The target is a Roadblock/LAMTOR2 domain-containing protein.

Target sequence: MSNNSLFIRTKLGVANVFGGKTVLPSEDLLLILGARGNLIVAETGEEADALFKQVSKKMKPEKKKCFMLESGGWIHADTVGGAFISPKSGALLMTVINSDNLLAMFTPEEFSDLEGLRDAITEALLTYSEGNDLPMITWSDFK

Starting nanobody, numbered sequentially rather than by an antibody scheme: DVQLQASGGGSVQAGGSLRLSCVASQNVVHMLVTGWYRQVPGSQRERVALIGDSQTDYAGSVEGRFTISRDNAKNSIYLQMNNLKPEDSAVYYCRAAASRSYWGQGTQVTVSS

Here is the predicted structure of the unmutated complex.
């Protein structure tokens, strides 16, 4: 790779997505977060689909550092603030580093074993914290 | 569960104003991006406004006339719509998005000339 940037056209101009760590395709939205948990891209519609294809090809997730999502996106462990089951809703919440904002919500409607999933995510993050590769999560084991 | 409930729609004459509200469950209001979309029958749902932490994004057709805001303490997302035009008539939907998206039920806005 001879350059360290990926510039993309956005509705208001241009953005550099090279600093992107977490990539979240969400229906017709694409959200990309940088290392500090900052939102770099929020693109919609046909442009979001095209951008996701380009990003997936050029950025290539660091699989040893990311939770690979069923959507084809990924959450880089360095962008995670924490994970816990909400006592109010029973959902498992994964927060952005340096923020109360949510990267992901895992609901009881979709996942029958949220405590097991919380434990698996917890163990993965603790393992990563020790300098090891982030263990892979098989989401279907908890549905 | 995940709940988004939009309200504040109604009928108004051109040039008028309306304020839409969307009450979200506490978890959902904290999503990376929240916002408003609208849909006219027979058309695709279109983005009206999105808000993140400190960023806002508006469709060109509403910029300068509509203002989105978010109040995390009240679990609410708002759309202030000023100088309304007949072409703003639509069902308006709130949305909250991160790794997944959640949608509210719509609220009808009708602007008569």
């Amino acid at each position: 790779m001879s350059n360290n940037s990926l510039f993309i056209r956005t509705k208001l101009g241009v953005a550099n997505v090279f600093g992107g760590k977490t990539v979240l395709p969400s229906e017709d939205l694409l959200l990309i977060l940088g290392a500090r948990g900052n939102l770099i891209v929020a693109e919609t519609g046909e442009e979001a689909d095209a951008l996701f294809k380009q990003v997936s090809k050029k950025m290539k997730p660091e699989k040893k550092k990311c939770f690979m999502l069923e959507s084809g996106g990924w959450i880089h462990a360095d962008t995670v603030g924490g994970a816990f089951i909400s006592p109010k809703s029973g959902a498992l919440l994964m927060t952005v580093i340096n923020s109360d904002n949510l990267l992901a919500m895992f609901t009881p409607e979709e996942f029958s074993d949220l405590e097991g999933l919380r434990d698996a995510i917890t163990e993965a993050l603790l393992t990563y914290s020790e300098g090891n590769d982030l263990p892979m999560i098989t989401w279907s084991d908890f549905k | 569960d995940v709940q988004l409930q939009a309200s504040g729609g109604g009928s108004v004459q051109a040039g008028g104003s309306l304020r839409l509200s969307c009450v979200a469950s506490q978890n959902v209001v904290h999503m990376l991006v929240t916002g408003w979309y609208r849909q006219v029958p027979g058309s695709q749902r279109e983005r009206v406004a999105l808000i993140g932490d400190s960023q806002t994004d508006y469709a060109g057709s509403v910029e300068g006339r509509f203002t989105i805001s978010r109040d995390n303490a009240k679990n609410s997302i708002y759309l202030q719509m000023n100088n309304l035009k007949p072409e703003d008539s639509a069902v308006y939907y709130c949305r909250a998005a991160a790794s997944r998206s959640y949608w509210g039920q719509g609220t009808q806005v009708t602007v008569s000339s």

All structures here are computed, not measured, and so is every verdict on whether a mutation strengthens, weakens or preserves binding.

True or false: D53H, Q55V, A98I and Y102D together strengthen the nanobody's predicted binding.

Prediction: False; binding gets much weaker. In the starting binder, Asp53 hydrogen-bonds to target Asn101, Gln55 grazes target Leu39, Ala98 contacts target Ser26 and Leu103, and Tyr102 rests on target Met105. The mutant cannot be placed reliably, so no single mutation can be blamed. The starting design remains the current lead.

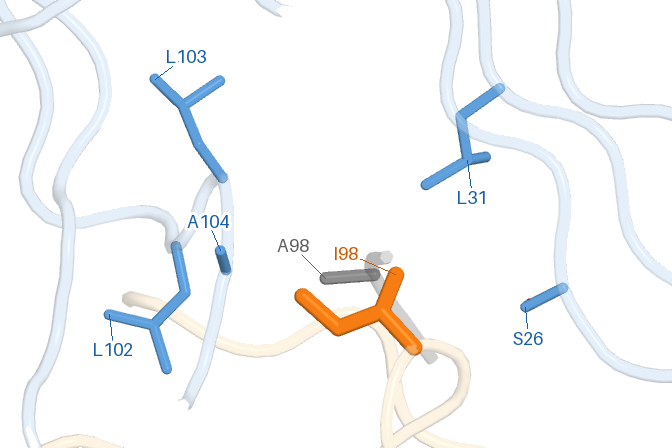
A98I near target Ser26, Leu31 and Leu103, with the old side chain gray, the new one orange and target residues blue. The close-ups each come from a single predicted structure, whose polar contacts are dashed; the text follows the consensus of the predictions, so the two can differ.

Do D53Q, A98Q, R100N and S101R make this a better binder in the model?

Prediction: No, a far worse one. Binder residues 98, 100 and 101, all in CDR3, originally hydrogen-bond to target Ser26, and Arg100 forms a salt bridge with target Glu110. Changing them along with Asp53 may disturb the loop's fit, but there is no dependable structure to check.

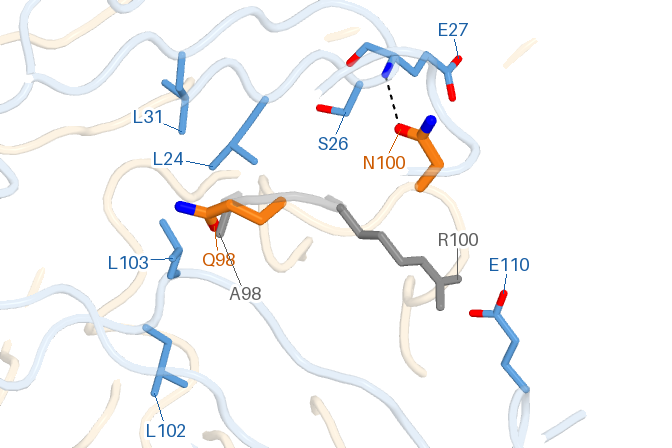
A98Q and R100N near target Ser26, Leu103 and Glu110.

Should you expect H30N and R95W to leave predicted binding intact, or change it?

Prediction: Change it, for the worse. Binder Asn30 keeps the backbone hydrogen bond that His30 makes with target Leu102. Binder Trp95 still packs against target Leu29, but loses arginine's salt bridge to target Asp28 and its hydrogen bond to the Ser26 backbone. Binder residues 100 and 101 also release Ser26. Losing the positive charge beside an acidic loop is the likelier cause.

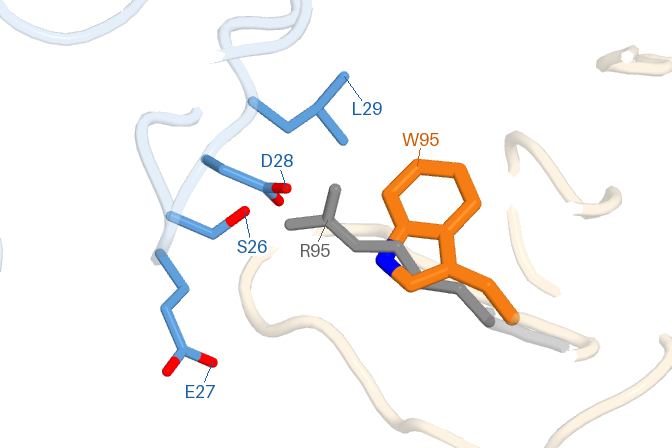
R95W beside target Ser26, Glu27, Asp28 and Leu29.

If V33L and S101K went into the binder, would the modelled complex be more or less stable?

Prediction: Much less stable. Binder Val33 sits against target Leu31, while binder Ser101 bonds to target Ser26 and touches Glu27. Both replacements are longer and might crowd these spots, though the mutant's placement is too uncertain to tell.

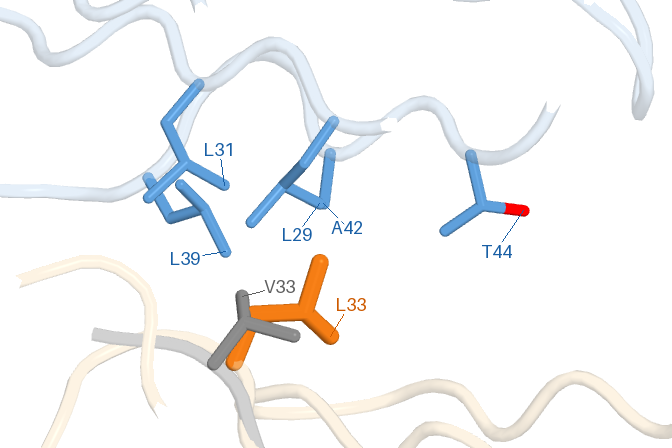
V33L near target Leu29, Leu31 and Thr44.

Do V28I, L32F, G52D and D53N leave predicted affinity intact?

Prediction: No, affinity drops sharply. Binder Val28 only brushes target Met105 and Gly52 has no stable partner, but binder Leu32 nestles against target Leu31 and Leu33, and Asp53 bonds to target Asn101. A rigid ring may fit the leucine patch poorly, although no trustworthy pose emerges to confirm it.

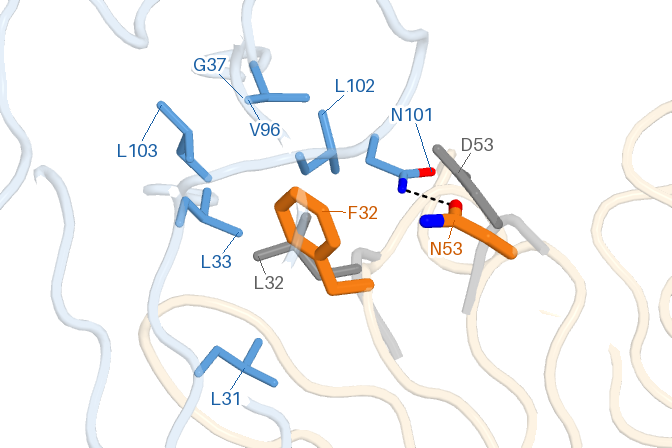
L32F and D53N near target Leu31, Leu33 and Asn101.

True or false: Q26R, N27Y, R95G and S101P strengthen predicted binding.

Prediction: False; binding gets far weaker. Binder Gln26 skims target Lys88, and binder Asn27 contacts target Ser89 and Leu93. Glycine at 95 cannot keep the salt bridge to target Asp28, and proline at 101 lacks the hydrogen-bond donors that serine can offer target Ser26. These losses could matter, but the new arrangement is unresolved.

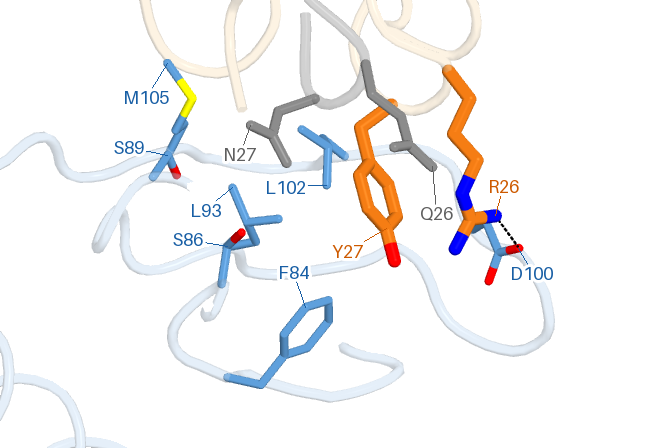
N27Y and Q26R near target Ser89, Leu93 and Met105.

Do Q55I and R100N make this a better binder in the model?

Prediction: Yes, they do. In CDR2, binder Ile55 lightly touches target Ala42 as well as Leu39, a nonpolar pair that should suit it. Binder Asn100 trades arginine's bonds with target Glu110 and Ser26 for a hydrogen bond to the target's Met105 backbone. Binder Tyr37 gains a hydrogen bond to target Asp28 and Arg95 a salt bridge to target Glu27, while Ser101 loses its bonds to Ser26. Neither mutation can take sole credit, and both carry forward in the current lead.

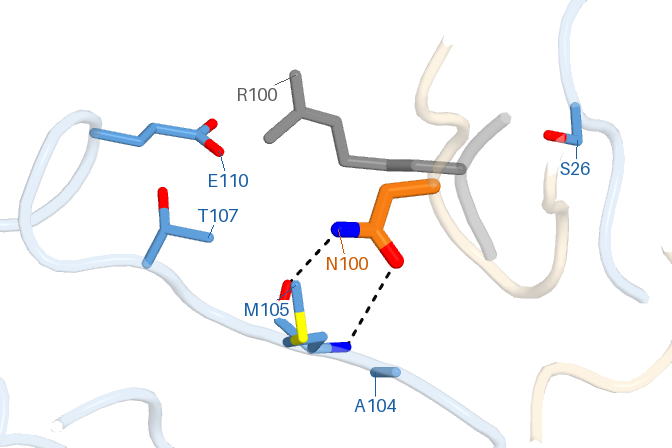
R100N near target Ser26, Met105 and Glu110.

Should you expect V29S and A98M to leave predicted binding intact, or change it?

Prediction: Change it, for the worse. Binder residue 29 has no lasting contact either way. Binder Met98 extends alanine's packing from target Leu103 to Leu102, Ala104 and Met105. In CDR1, however, binder Asn27 leaves target Ser89 and Leu93, and Val28 leaves Met105. Those losses may outweigh the extra packing, and the lead stands.

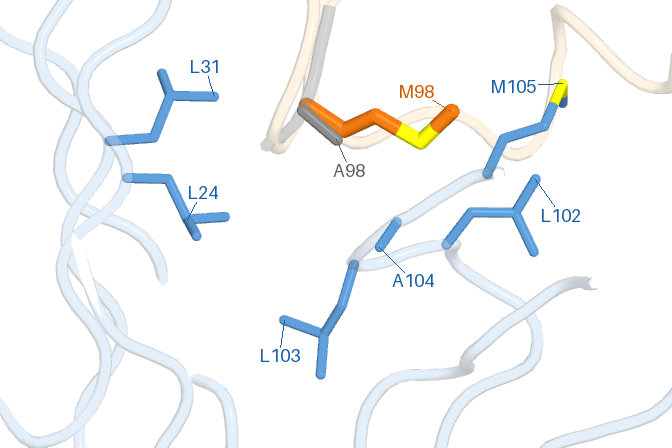
A98M among target Leu102, Leu103, Ala104 and Met105.

If M31I and Y58N went into the binder, would the modelled complex be more or less stable?

Prediction: Far less stable. Binder Met31 spans target Leu102 and Met105, whereas the shorter isoleucine reaches only Leu102. Binder residue 58 loses its backbone hydrogen bond to target Lys11, and binder Asn27 and Val28 again lose their contacts. Leaving target Leu93 and Met105 less covered probably contributes.

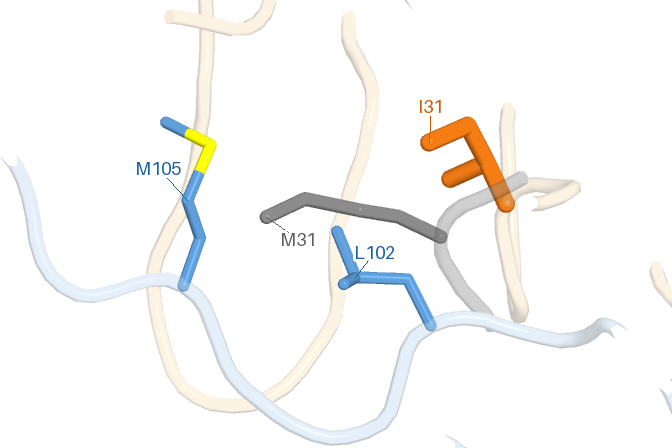
M31I beside target Leu102 and Met105.

Do L50F, D57G, N100G and Y102W leave predicted affinity intact?

Prediction: No, affinity falls steeply. Binder Phe50 packs against target Ala42 and Thr44, where leucine made only glancing contact. But D57G removes a salt bridge to target Lys11, and binder residues 100 and 102 both lose hydrogen bonds to the target's Met105 backbone. The new packing, and a backbone bond from Gly100 to target Ser26, apparently cannot compensate.

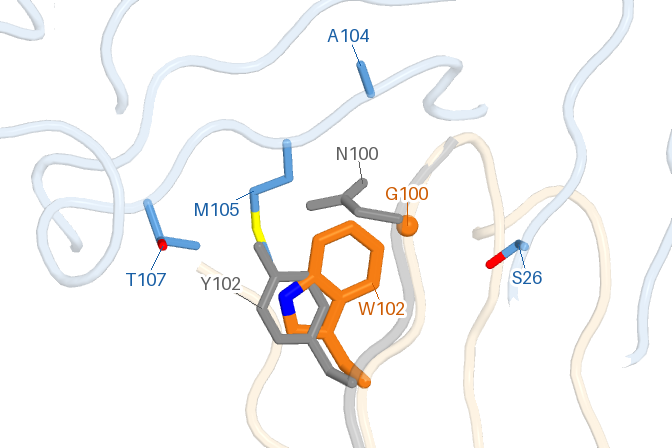
Y102W and N100G near target Ser26, Met105 and Thr107.

True or false: L50A, D53Q, A98S and S99N strengthen predicted binding.

Prediction: False; binding gets much weaker. Binder Ala50 makes little contact, and Gln53 loses the hydrogen bond to target Asn101. Binder Ser98 bonds to the backbone of target Leu102 instead of to Ser26. Binder Asn99 keeps its backbone pairing with target Leu103, but shifts its other bond to Met105 and leaves Leu24. With so many contacts exchanged, the size of the drop has no clear explanation.

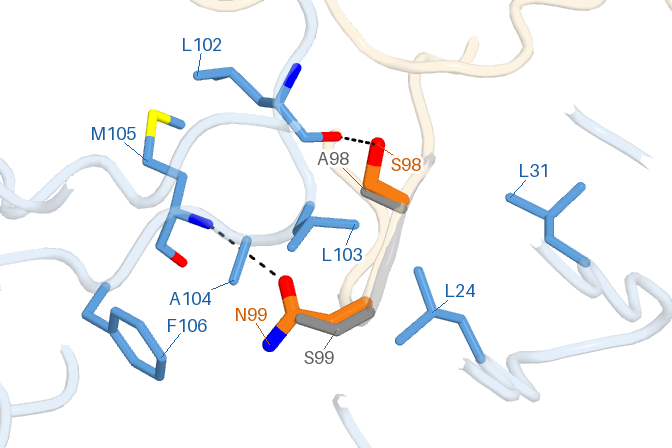
S99N and A98S near target Leu24, Leu102, Leu103 and Met105.

Do H30G, Y58R, A98L and Y102T make this a better binder in the model?

Prediction: No, a much worse one. In the current lead, binder residues 30, 98 and 102 all contact the target's Leu102 to Met105 stretch, while residue 58 bonds to target Lys11. Glycine could loosen CDR1 and arginine could repel that lysine, but without a credible pose both remain guesses.

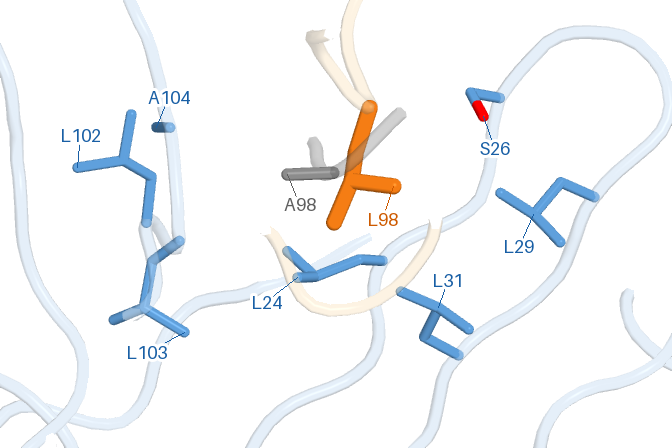
A98L near target Ser26, Leu31 and Leu103.

Should you expect Q26K, H30Y, A98V and S101T to leave predicted binding intact, or change it?

Prediction: Change it, greatly for the worse. Binder residue 26 loses a faint contact with target Lys88, and residue 101 stays marginal. Binder Tyr30 lacks His30's backbone bond to target Leu102, and Val98 lacks Ala98's bond to target Ser26, keeping only light contacts. Valine branches close to the backbone and may keep CDR3 from seating, though this trial does not isolate it.

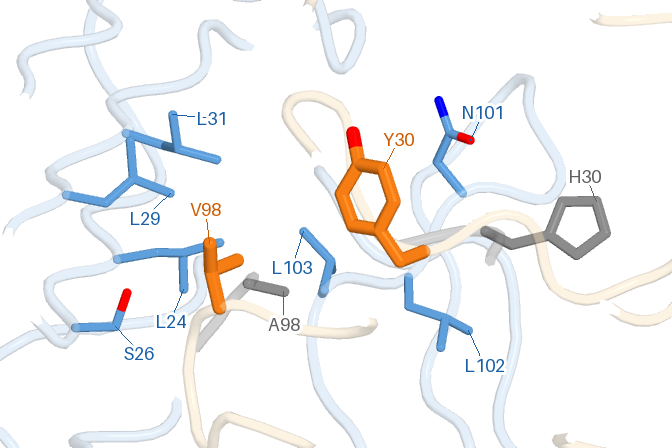
A98V and H30Y near target Ser26, Leu102 and Leu103.

If N27Y, V28P, V33T and N100R went into the binder, would the modelled complex be more or less stable?

Prediction: Much less stable. Binder Tyr27 packs against target Ser89, Ala91 and Met105 but loses the Ser89 hydrogen bond, Pro28 leaves Met105, and Arg100 regains target Glu110. The backbone bond to target Leu102 slips from binder residue 30 to 31, and binder residues 32 and 33 both leave target Leu31. This suggests that CDR1 has shifted out of register.

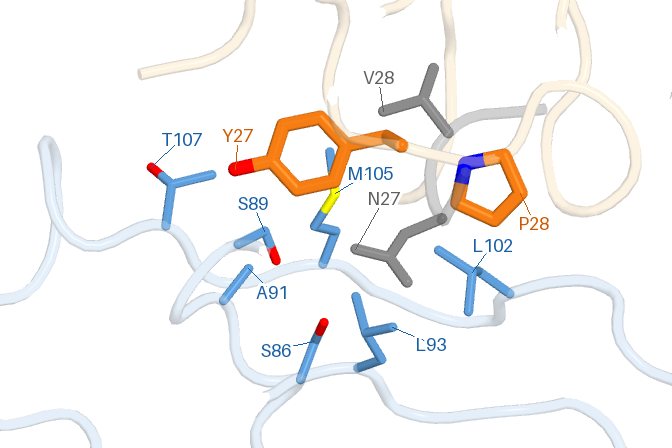
N27Y and V28P near target Ser89, Ala91, Leu93 and Met105.

Do D53N and S99D leave predicted affinity intact?

Prediction: No, affinity drops. Binder Asn53 loses aspartate's hydrogen bond to target Asn101. Binder Asp99 keeps the backbone pairing with target Leu103 and reaches Leu69 and Ser71, but loses serine's additional bond to Leu103. Binder Ala98 also releases target Ser26. A charge may be unwelcome in these largely nonpolar surroundings, though either mutation could be responsible.

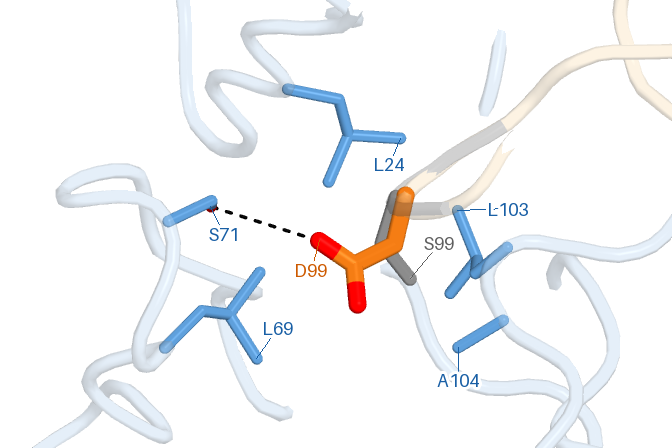
S99D near target Leu69, Ser71, Leu103 and Ala104.

True or false: V29S, H30Y, M31F and A98M strengthen predicted binding.

Prediction: True, binding improves. Binder residue 29, previously unengaged, now hydrogen-bonds through its backbone to target Asn101. Binder Tyr30 keeps the backbone bond to target Leu102 and spreads over Leu93, Leu102 and Met105, while Phe31 gives up methionine's packing and just grazes Asn101. Binder Met98 keeps its bond to target Ser26 and covers Leu102, Leu103 and Met105.

V29S and A98M fared worse by themselves, so adding H30Y and M31F makes the difference. Tyr30 plausibly covers the surface that binder Asn27 and Val28 vacate, although H30Y also appeared in a losing combination. All four mutations carry forward.

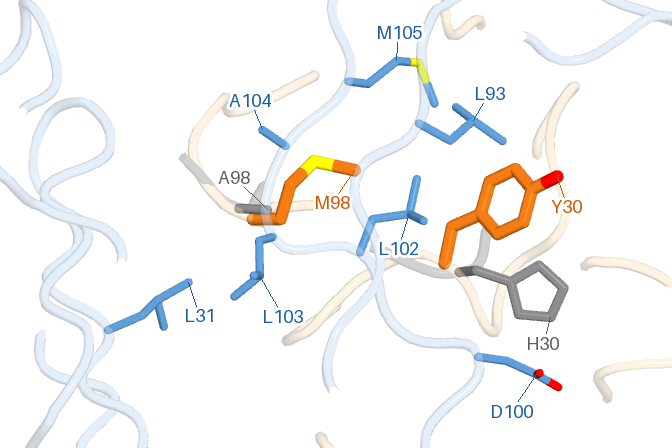
A98M and H30Y near target Leu93, Leu102, Leu103 and Met105.

This design is the best overall, combining V29S, H30Y, M31F, Q55I, A98M and R100N. It has a confidently modelled interface and is predicted to bind far better than the start.

Final sequence: DVQLQASGGGSVQAGGSLRLSCVASQNVSYFLVTGWYRQVPGSQRERVALIGDSITDYAGSVEGRFTISRDNAKNSIYLQMNNLKPEDSAVYYCRAAMSNSYWGQGTQVTVSS

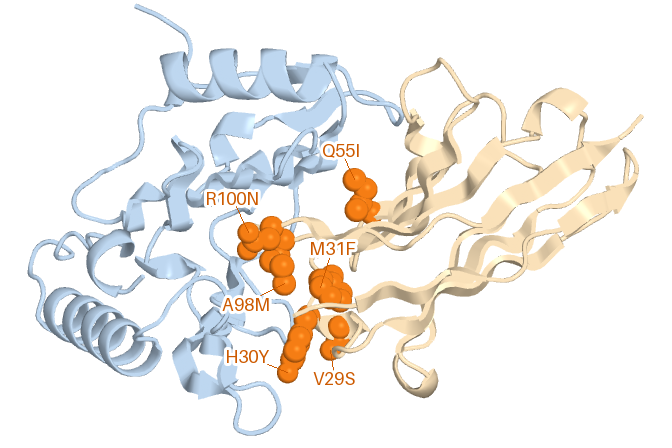
The whole final complex, with the target pale blue, the binder pale orange and side chains that differ from the start as orange spheres.

The predictions favor a binder that covers the target's hydrophobic strands and hydrogen-bonds to the backbone beside them. A tyrosine at binder position 30 and a flexible methionine at 98, in combination with Ser29 and Phe31, cover target Leu93, Leu102, Leu103 and Met105. Aliphatic side chains at binder positions 32, 33 and 55 meet target Leu31, Leu33 and Leu39.

On the polar side, the predictions favor binder Arg95 against target Asp28, a small neutral serine at 99 pairing with target Leu103, and Asn100 and Ser101 beside target Ser26. The salt bridge to target Glu110 appears dispensable.

They disfavor combinations that remove Arg95, replace Asp53, enlarge Ser99 or Ser101, put a branched or polar side chain at 98, or shift CDR1 off target Leu31. Since every trial changes several residues, these preferences apply to combinations and remain untested one residue at a time.